The target is the DNA-directed RNA polymerase subunit beta from Nocardia, possibly a single domain of it, with the sequence: MAARHSFLTYRETYGFPVTLTGRQVVLQVGTVGVVTMPEPVGSVVQNLLQPAQLAGPVFADPKAGRWVFLVDGVPGISPAQQVILGEVGVRIPARAEEIALPLLSESGTGPGDERRWLWPPGYELPQPGAFLAEVLGAARRFDLRERVRALSW

The starting design is a minibinder of 69 residues: MSPEEAARIVREHRPKILEMLDSFIRFGEPPPGLEDFMPDSPNFQEFAEAARAKGMSEEEIEEIREGLR

Backbone model:
């Protein structure tokens, strides 16, 4: 019941490319892109995205300890960018990868996995290039801070 | 510069550089009161020379400088 309702809402109201798999609704990465990162990184990134007007839908995956950001297409990244993102645990799922979405309900709770929207799916999807630029800036500063902290004699 | 002097300078300046980076991470801007550690300041240049003496590359020093802009 909840999964079918969520599936129809994601597909019809939000236009997300979803499939219903058992009791889960899964997003097919492609026209909607995904960027995931550890919760501590995600909270900082989201704070920086808001004034840049790049805040879009984000949900928590507590079981994985990660925040999952939706964007308007799969960001392209260079090998150098992949290294920087990897240092802070940012991952960009490939096209056709499947990402389980939170189940939707009137109370905002879903059964089972405890995934929950932090910023709702109705928010406009940010442009992936601009979104990635902000994430890279944050990731570079996280990396720099750790390198400065590790300086010793 | 001697290795001992470089170590002292890094130890004294590192907390200020870290506070700068924390503020840029959290707020996108430097904290008030640390203007004398901005990238073009004498204190940053002293840090950069000490970091260089400790083996940090010019590229790494420039990355830190750019992270504070």
């Amino acid at each position: 019941m909840a999964a079918r309702h969520s599936f129809l809402t994601y597909r019809e109201t939000y236009g997300f490319p979803v499939t219903l798999t058992g009791r889960q609704v899964v997003l097919q990465v492609g026209t909607v892109g995904v960027v995931t990162m550890p919760e501590p990184v995600g909270s900082v990134v989201q704070n920086l995205l808001q004034p840049a007007q790049l805040a879009g839908p984000v949900f928590a995956d507590p079981k994985a300890g990660r925040w999952v950001f939706l964007v308007d297409g799969v960001p392209g990244i260079s090998p150098a960018q992949q290294v920087i993102l990897g240092e802070v645990g940012v991952r960009i799922p490939a096209r056709a990868e499947e990402i389980a979405l939170p189940l939707l309900s009137e109370s905002g709770t879903g059964p089972g996995d405890e995934r929950r929207w932090l910023w709702p799916p109705g928010y406009e999807l940010p442009q992936p290039g601009a979104f990635l630029a902000e994430v890279l800036g944050a990731a570079r500063r996280f990396d720099l801070r750790e390198r400065v902290r590790a300086l010793s004699w | 510069m001697s290795p001992e002097e470089a170590a002292r300078i890094v130890r004294e300046h590192r907390p200020k550089i870290l506070e700068m980076l924390d503020s840029f991470i959290r707020f996108g801007e430097p904290p008030p009161g640390l203007e004398d550690f901005m990238p073009d300041s004498p204190n940053f240049q002293e840090f950069a020379e000490a970091a260089r003496a400790k083996g940090m590359s010019e590229e790494e020093i420039e990355e830190i400088r750019e992270g504070l802009r």

The site combines a helical stretch of the target around V44 and N47 with an arginine-rich helix carrying R141, R145, R147 and R149. Hydrophobic F142, L144 and V148 lie among these charges, and a terminal loop presents L151 and W153. The binder has three helices, and initially meets the target mainly through helices 1 and 3. Every structure and every effect on binding described here is a computational prediction, not a measurement. Each step applies one or more swaps to the parent sequence, the best design up to that point, and is compared with it.

## Step 1: I64F

The swap I64F, in helix 3, is predicted to leave binding essentially unchanged. Isoleucine rests against target V148, and the larger phenylalanine also reaches L144. However, binder L18 loses contact with target R145, and binder M56 with target L151, which may offset the gain. The swap is not kept.

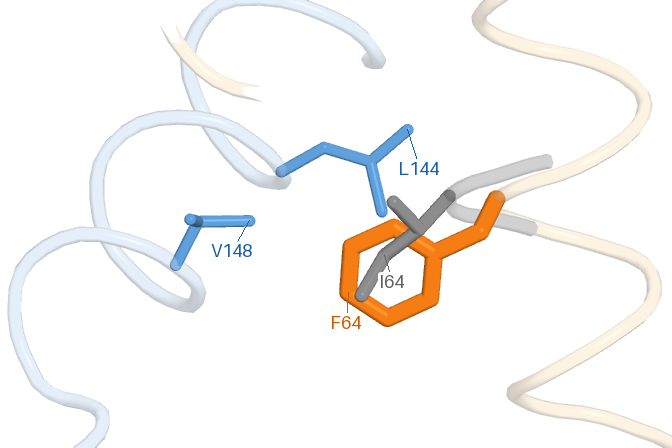
I64F beside target L144 and V148, with the old side chain in gray, the new one in orange and target residues in blue. Only one of the repeated predictions is pictured each time, with dashes for its possible hydrogen bonds; the description keeps to bonds found in a majority of the models.

## Step 2: I17A and R69N

Together, I17A and R69N are predicted to impair binding, and both are discarded. In the parent sequence, I17 of helix 1 grazes target V148, while the terminal R69 forms a backbone hydrogen bond to target R141. The variant cannot be placed reliably on the target, so its contacts offer no explanation.

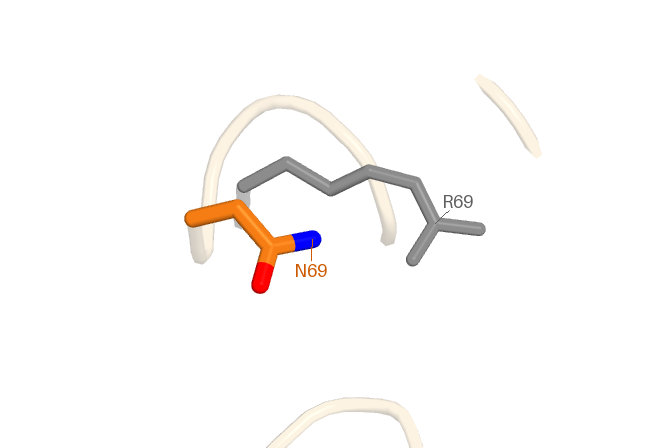
R69N, with no target residue near enough to be drawn.

## Step 3: V10P and E63A

The pair V10P and E63A is disfavored by the calculation and is dropped. V10 in helix 1 normally touches target W153, and E63 in helix 3 forms a salt bridge with target R147. No dependable bound structure emerges. Proline may disturb the helix and alanine cannot pair with arginine, but the two effects are not separated.

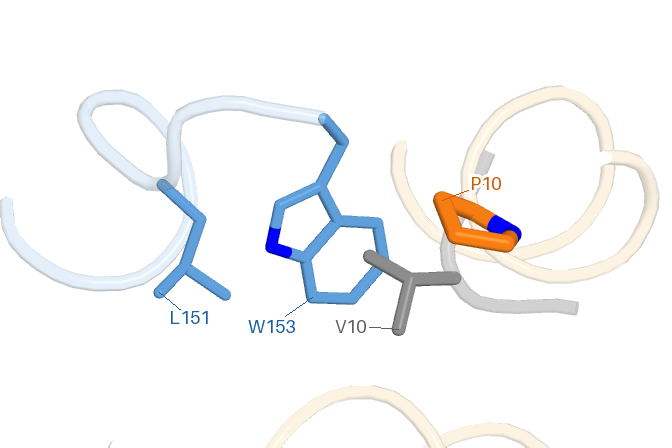
V10P beside target L151 and W153.

## Step 4: A51L

In helix 2, A51L is predicted to strengthen binding. Alanine makes no consistent contact, whereas leucine reaches target W153. The longer hydrophobic side chain probably covers part of the indole ring, outweighing the loss of contact between binder M56 and target L151. This variant becomes the parent sequence.

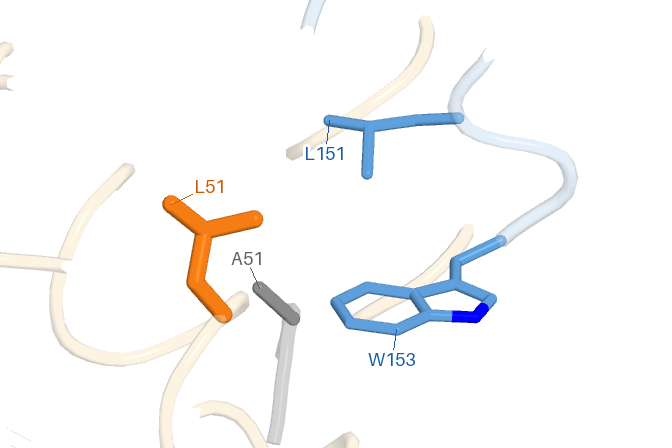
A51L beside target L151 and W153.

## Step 5: G67W

The helix 3 swap G67W is expected to hurt. Glycine's backbone hydrogen bond to target R141 gives way to packing of tryptophan against that arginine. Binder R69 also loses its bond to R141, E63 its salt bridge with target R147, and L51 its contact with target W153. New interactions from binder R14, F47 and E60 apparently fail to compensate, suggesting that the bulky ring shifts the interface. Glycine is retained.

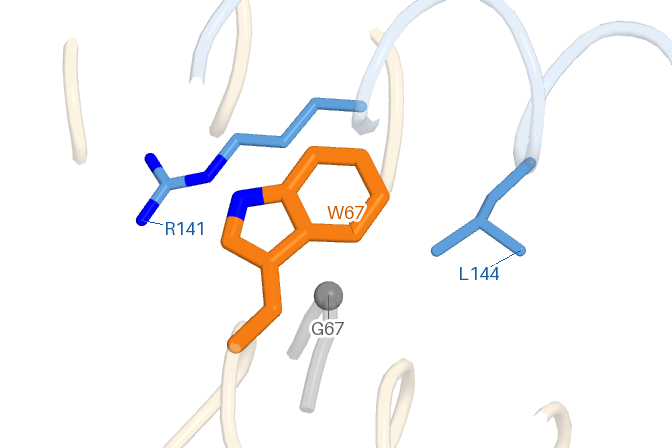
G67W beside target R141 and L144.

## Step 6: L51V and E63D

Combining L51V with E63D is predicted to destabilize the complex. Valine still touches target W153, and binder M56 regains target L151, but aspartate lies against target L144 instead of pairing with R147. Both side chains are shorter, so reduced reach at either position could be responsible. Neither swap is kept.

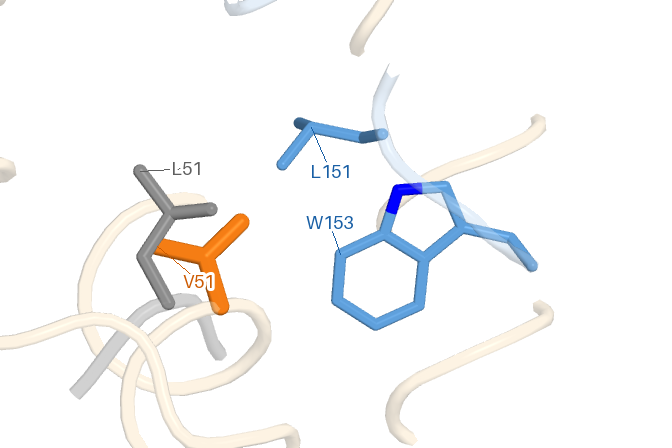
L51V beside target L151 and W153.

## Step 7: F24I

The calculation is indifferent to F24I, in helix 1. Both side chains lie against target R141, which suggests that this contact needs nonpolar surface but not an aromatic ring. The parent sequence stands.

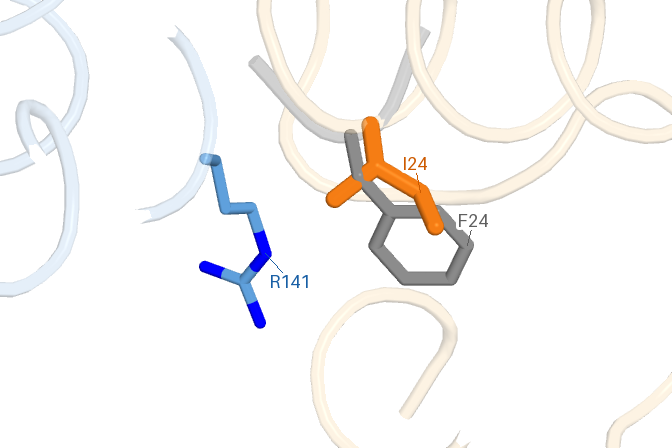
F24I beside target R141.

## Step 8: L51F and E63P

The swaps L51F and E63P are predicted to weaken binding greatly and are rejected. They replace the leucine that meets target W153 and the glutamate that pairs with target R147, and the variant has no reliable binding geometry. Proline may break helix 3, phenylalanine may crowd the target's terminal loop, or both.

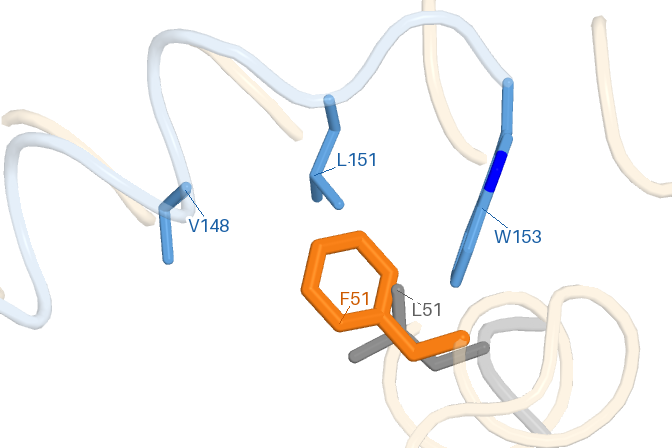
L51F, laid onto the pose of the parent sequence, with target V148, L151 and W153.

## Step 9: L18F, F47L and M56F

The combination of L18F, F47L and M56F is strongly disfavored by the calculation and is set aside. L18 in helix 1 sits against target V148 and R149, while F47 in helix 2 and the loop residue M56 only brush target V148 and L151, respectively. Resizing three hydrophobic residues could upset the interface or the binder's own core, but the variant's placement is too uncertain to tell.

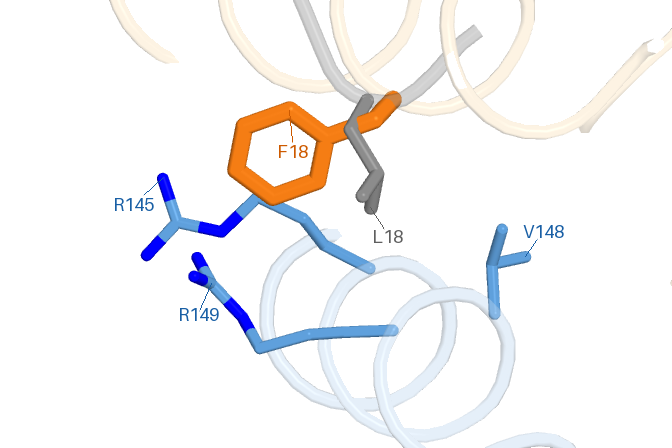
L18F beside target R145, V148 and R149.

## Step 10: R69K

At the binder's C terminus, R69K is expected to make little difference. Lysine preserves both the positive charge and the backbone hydrogen bond to target R141, consistent with a conservative replacement. Arginine stays.

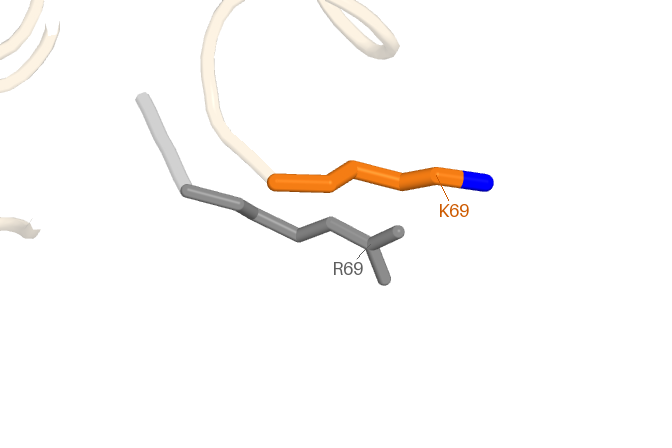
R69K, with no target residue within drawing distance.

## Step 11: F24I, I25M and I64F

Applied together, F24I, I25M and I64F are predicted to improve binding. In helix 1, I24 keeps the contact with target R141. M25 lies among target V44, R141, F142 and R145, as isoleucine did, and both it and binder R26 gain backbone hydrogen bonds to target N47. F64 spans target L144 and V148. Elsewhere, binder I17 gains target V148 and binder F47 gains target L151, while L18 loses target R145.

Flexible methionine may let the end of helix 1 settle nearer the target. F24I and I64F are each neutral alone, which points toward I25M, but that swap is not tested singly and the three may cooperate. All enter the parent sequence.

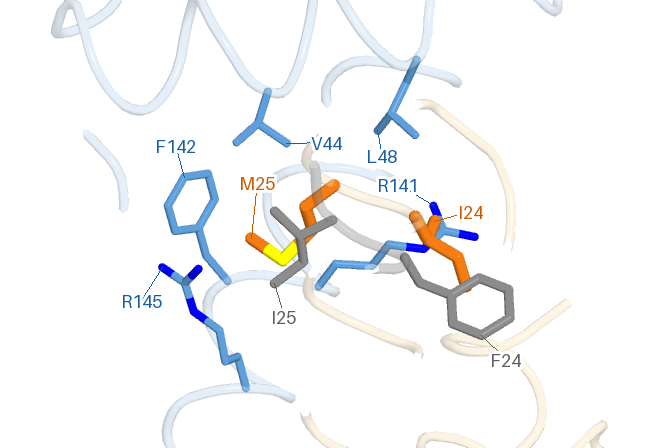
I25M and F24I with target V44, L48, R141, F142 and R145.

## Step 12: R14M

In helix 1, R14M is predicted to impair binding severely. Arginine lies against target V148 and donates hydrogen bonds to the backbone of target R149 and L151. Methionine touches V148 and L151 but cannot make those bonds, and binder V10, I17 and F47 also lose contacts. Arginine may therefore help position the target's terminal loop in this sequence context, and it is retained.

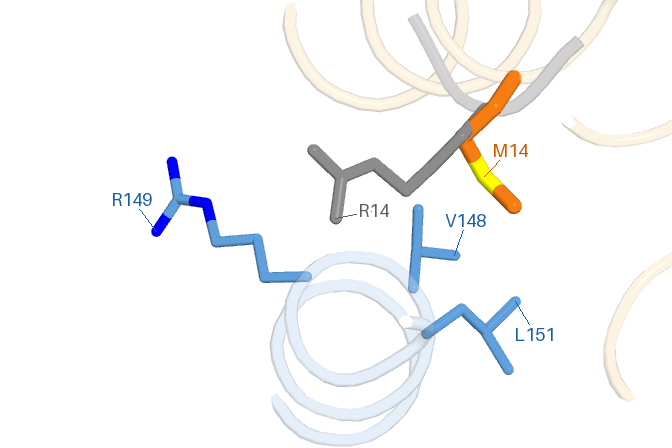
R14M beside target V148, R149 and L151.

## Step 13: A7S, R11F and R14V

The helix 1 swaps A7S, R11F and R14V leave predicted binding about the same and are not adopted. Positions 7 and 11 lose contact with target W153, and V14 touches target V148 without arginine's hydrogen bonds. Binder F64 takes over from F47 against target L151. Those hydrogen bonds thus appear dispensable in some contexts, and the contacts do not explain why this combination is tolerated when R14M is not.

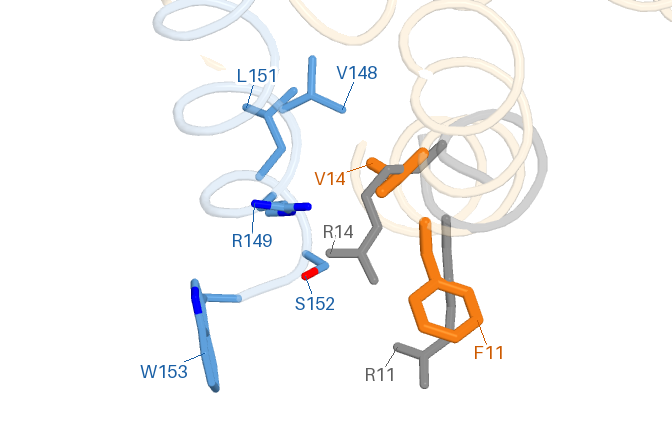
R14V and R11F with target V148, R149, L151, S152 and W153.

## Step 14: E29R and S41G

The loop swaps E29R and S41G are favored by the calculation, and both are carried forward. Neither position touches the target consistently, before or after, so direct contacts do not account for the gain. An effect on the binder's loop conformation is one possibility.

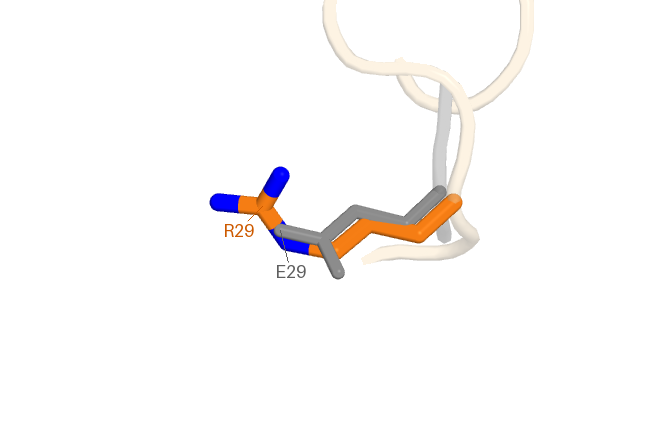
E29R, with no target residue close enough to show.

## Step 15: M38R

Another loop swap, M38R, is predicted to stabilize the complex and joins the parent sequence. Neither methionine nor arginine makes a persistent target contact here. A charged side chain might suit this loop better than a hydrophobic one, although the interface gives no evidence for this.

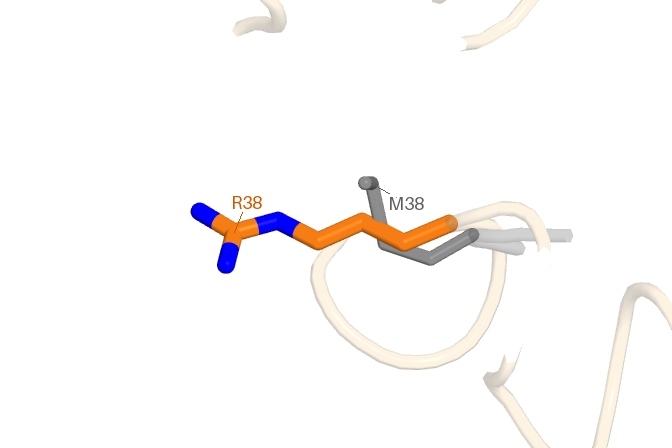
M38R, with no target residue near enough to appear.

## Step 16: R14I, L18W and L51V

The set R14I, L18W and L51V is expected to hurt and is discarded. I14 touches target V148 and L151 but lacks the hydrogen bond to the backbone of R149. W18 adds target R145 to leucine's contacts with V148 and R149, whereas V51 no longer reaches target L151 or W153. The losses may outweigh the added packing, but no single swap can be blamed.

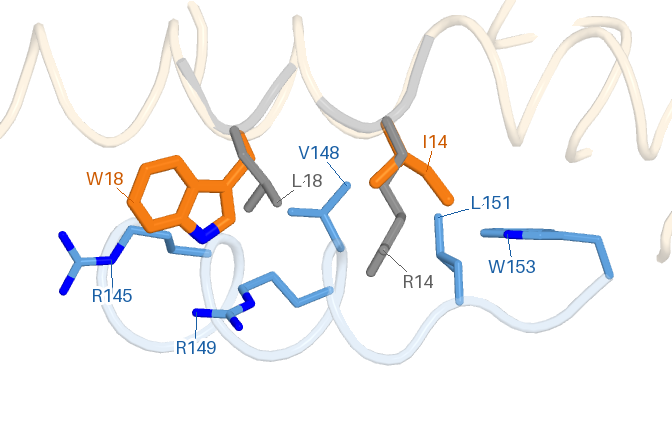
R14I and L18W with target R145, V148, R149, L151 and W153.

## Step 17: E63M

The swap E63M has no appreciable predicted effect and is not kept. The salt bridge with target R147 gives way to glancing contacts with L144 and R147, and binder F47 loses target L151. Binder E60 also pairs with R147, which may make the second acid redundant. Loss of this bridge alone is therefore unlikely to explain steps 3, 6 and 8.

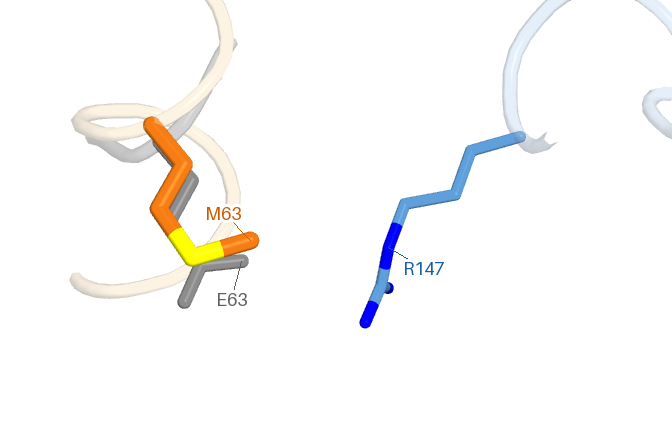
E63M beside target R147.

## Step 18: K54Q

In helix 2, K54Q is predicted neither to strengthen nor to weaken binding. Lysine lies against target W153 and glutamine does not, but binder A7, V10, R11 and L51 also meet that residue and probably suffice. The parent sequence is unchanged.

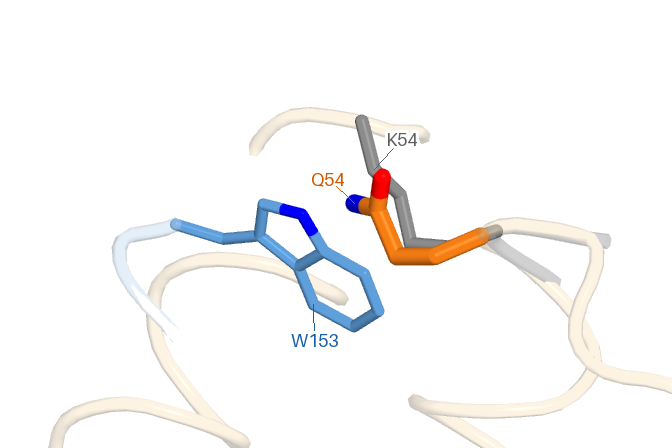
K54Q beside target W153.

## The resulting design

The best design is that of step 15, which carries F24I, I25M, E29R, M38R, S41G, A51L and I64F. It is predicted to bind far better than the starting design, with a confidently modelled interface. Its sequence is: MSPEEAARIVREHRPKILEMLDSIMRFGRPPPGLEDFRPDGPNFQEFAEALRAKGMSEEEIEEFREGLR

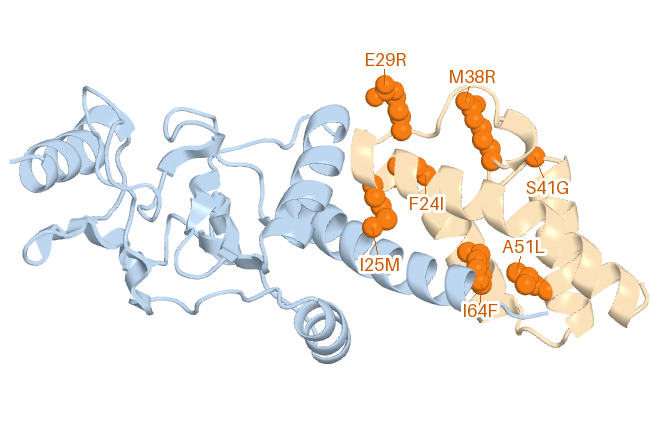
The whole final complex, with the target in pale blue, the binder in pale orange and the side chains that differ from the start as orange spheres.

## What the target wants from a binder

The predictions favor hydrophobic coverage of target L144, V148, L151 and W153, supplied by binder V10, I17, L18, L21, F47, L51 and F64. Leucine at position 51 is the clearest single gain at the interface. Near target R141, binder position 24 accepts phenylalanine or isoleucine, and methionine at 25 is favored in combination with I24 and F64.

Polar contacts border this surface. Binder D22 pairs with target R145, and E60 and E63 with target R147, although E63 is replaceable by methionine. Backbone hydrogen bonds link binder positions 25 and 26 to target N47, and 67 and 69 to target R141. Arginine is the best-supported choice at binder position 14. In the binder's loops, R38 and the pair R29 and G41 are favored for reasons the contacts do not reveal.

The calculations argue against methionine at binder position 14 and tryptophan at 67. Less directly, since these swaps occur only in combinations, they discourage proline within the helices, shortening L51 to valine, and aromatic residues at positions 18 and 51.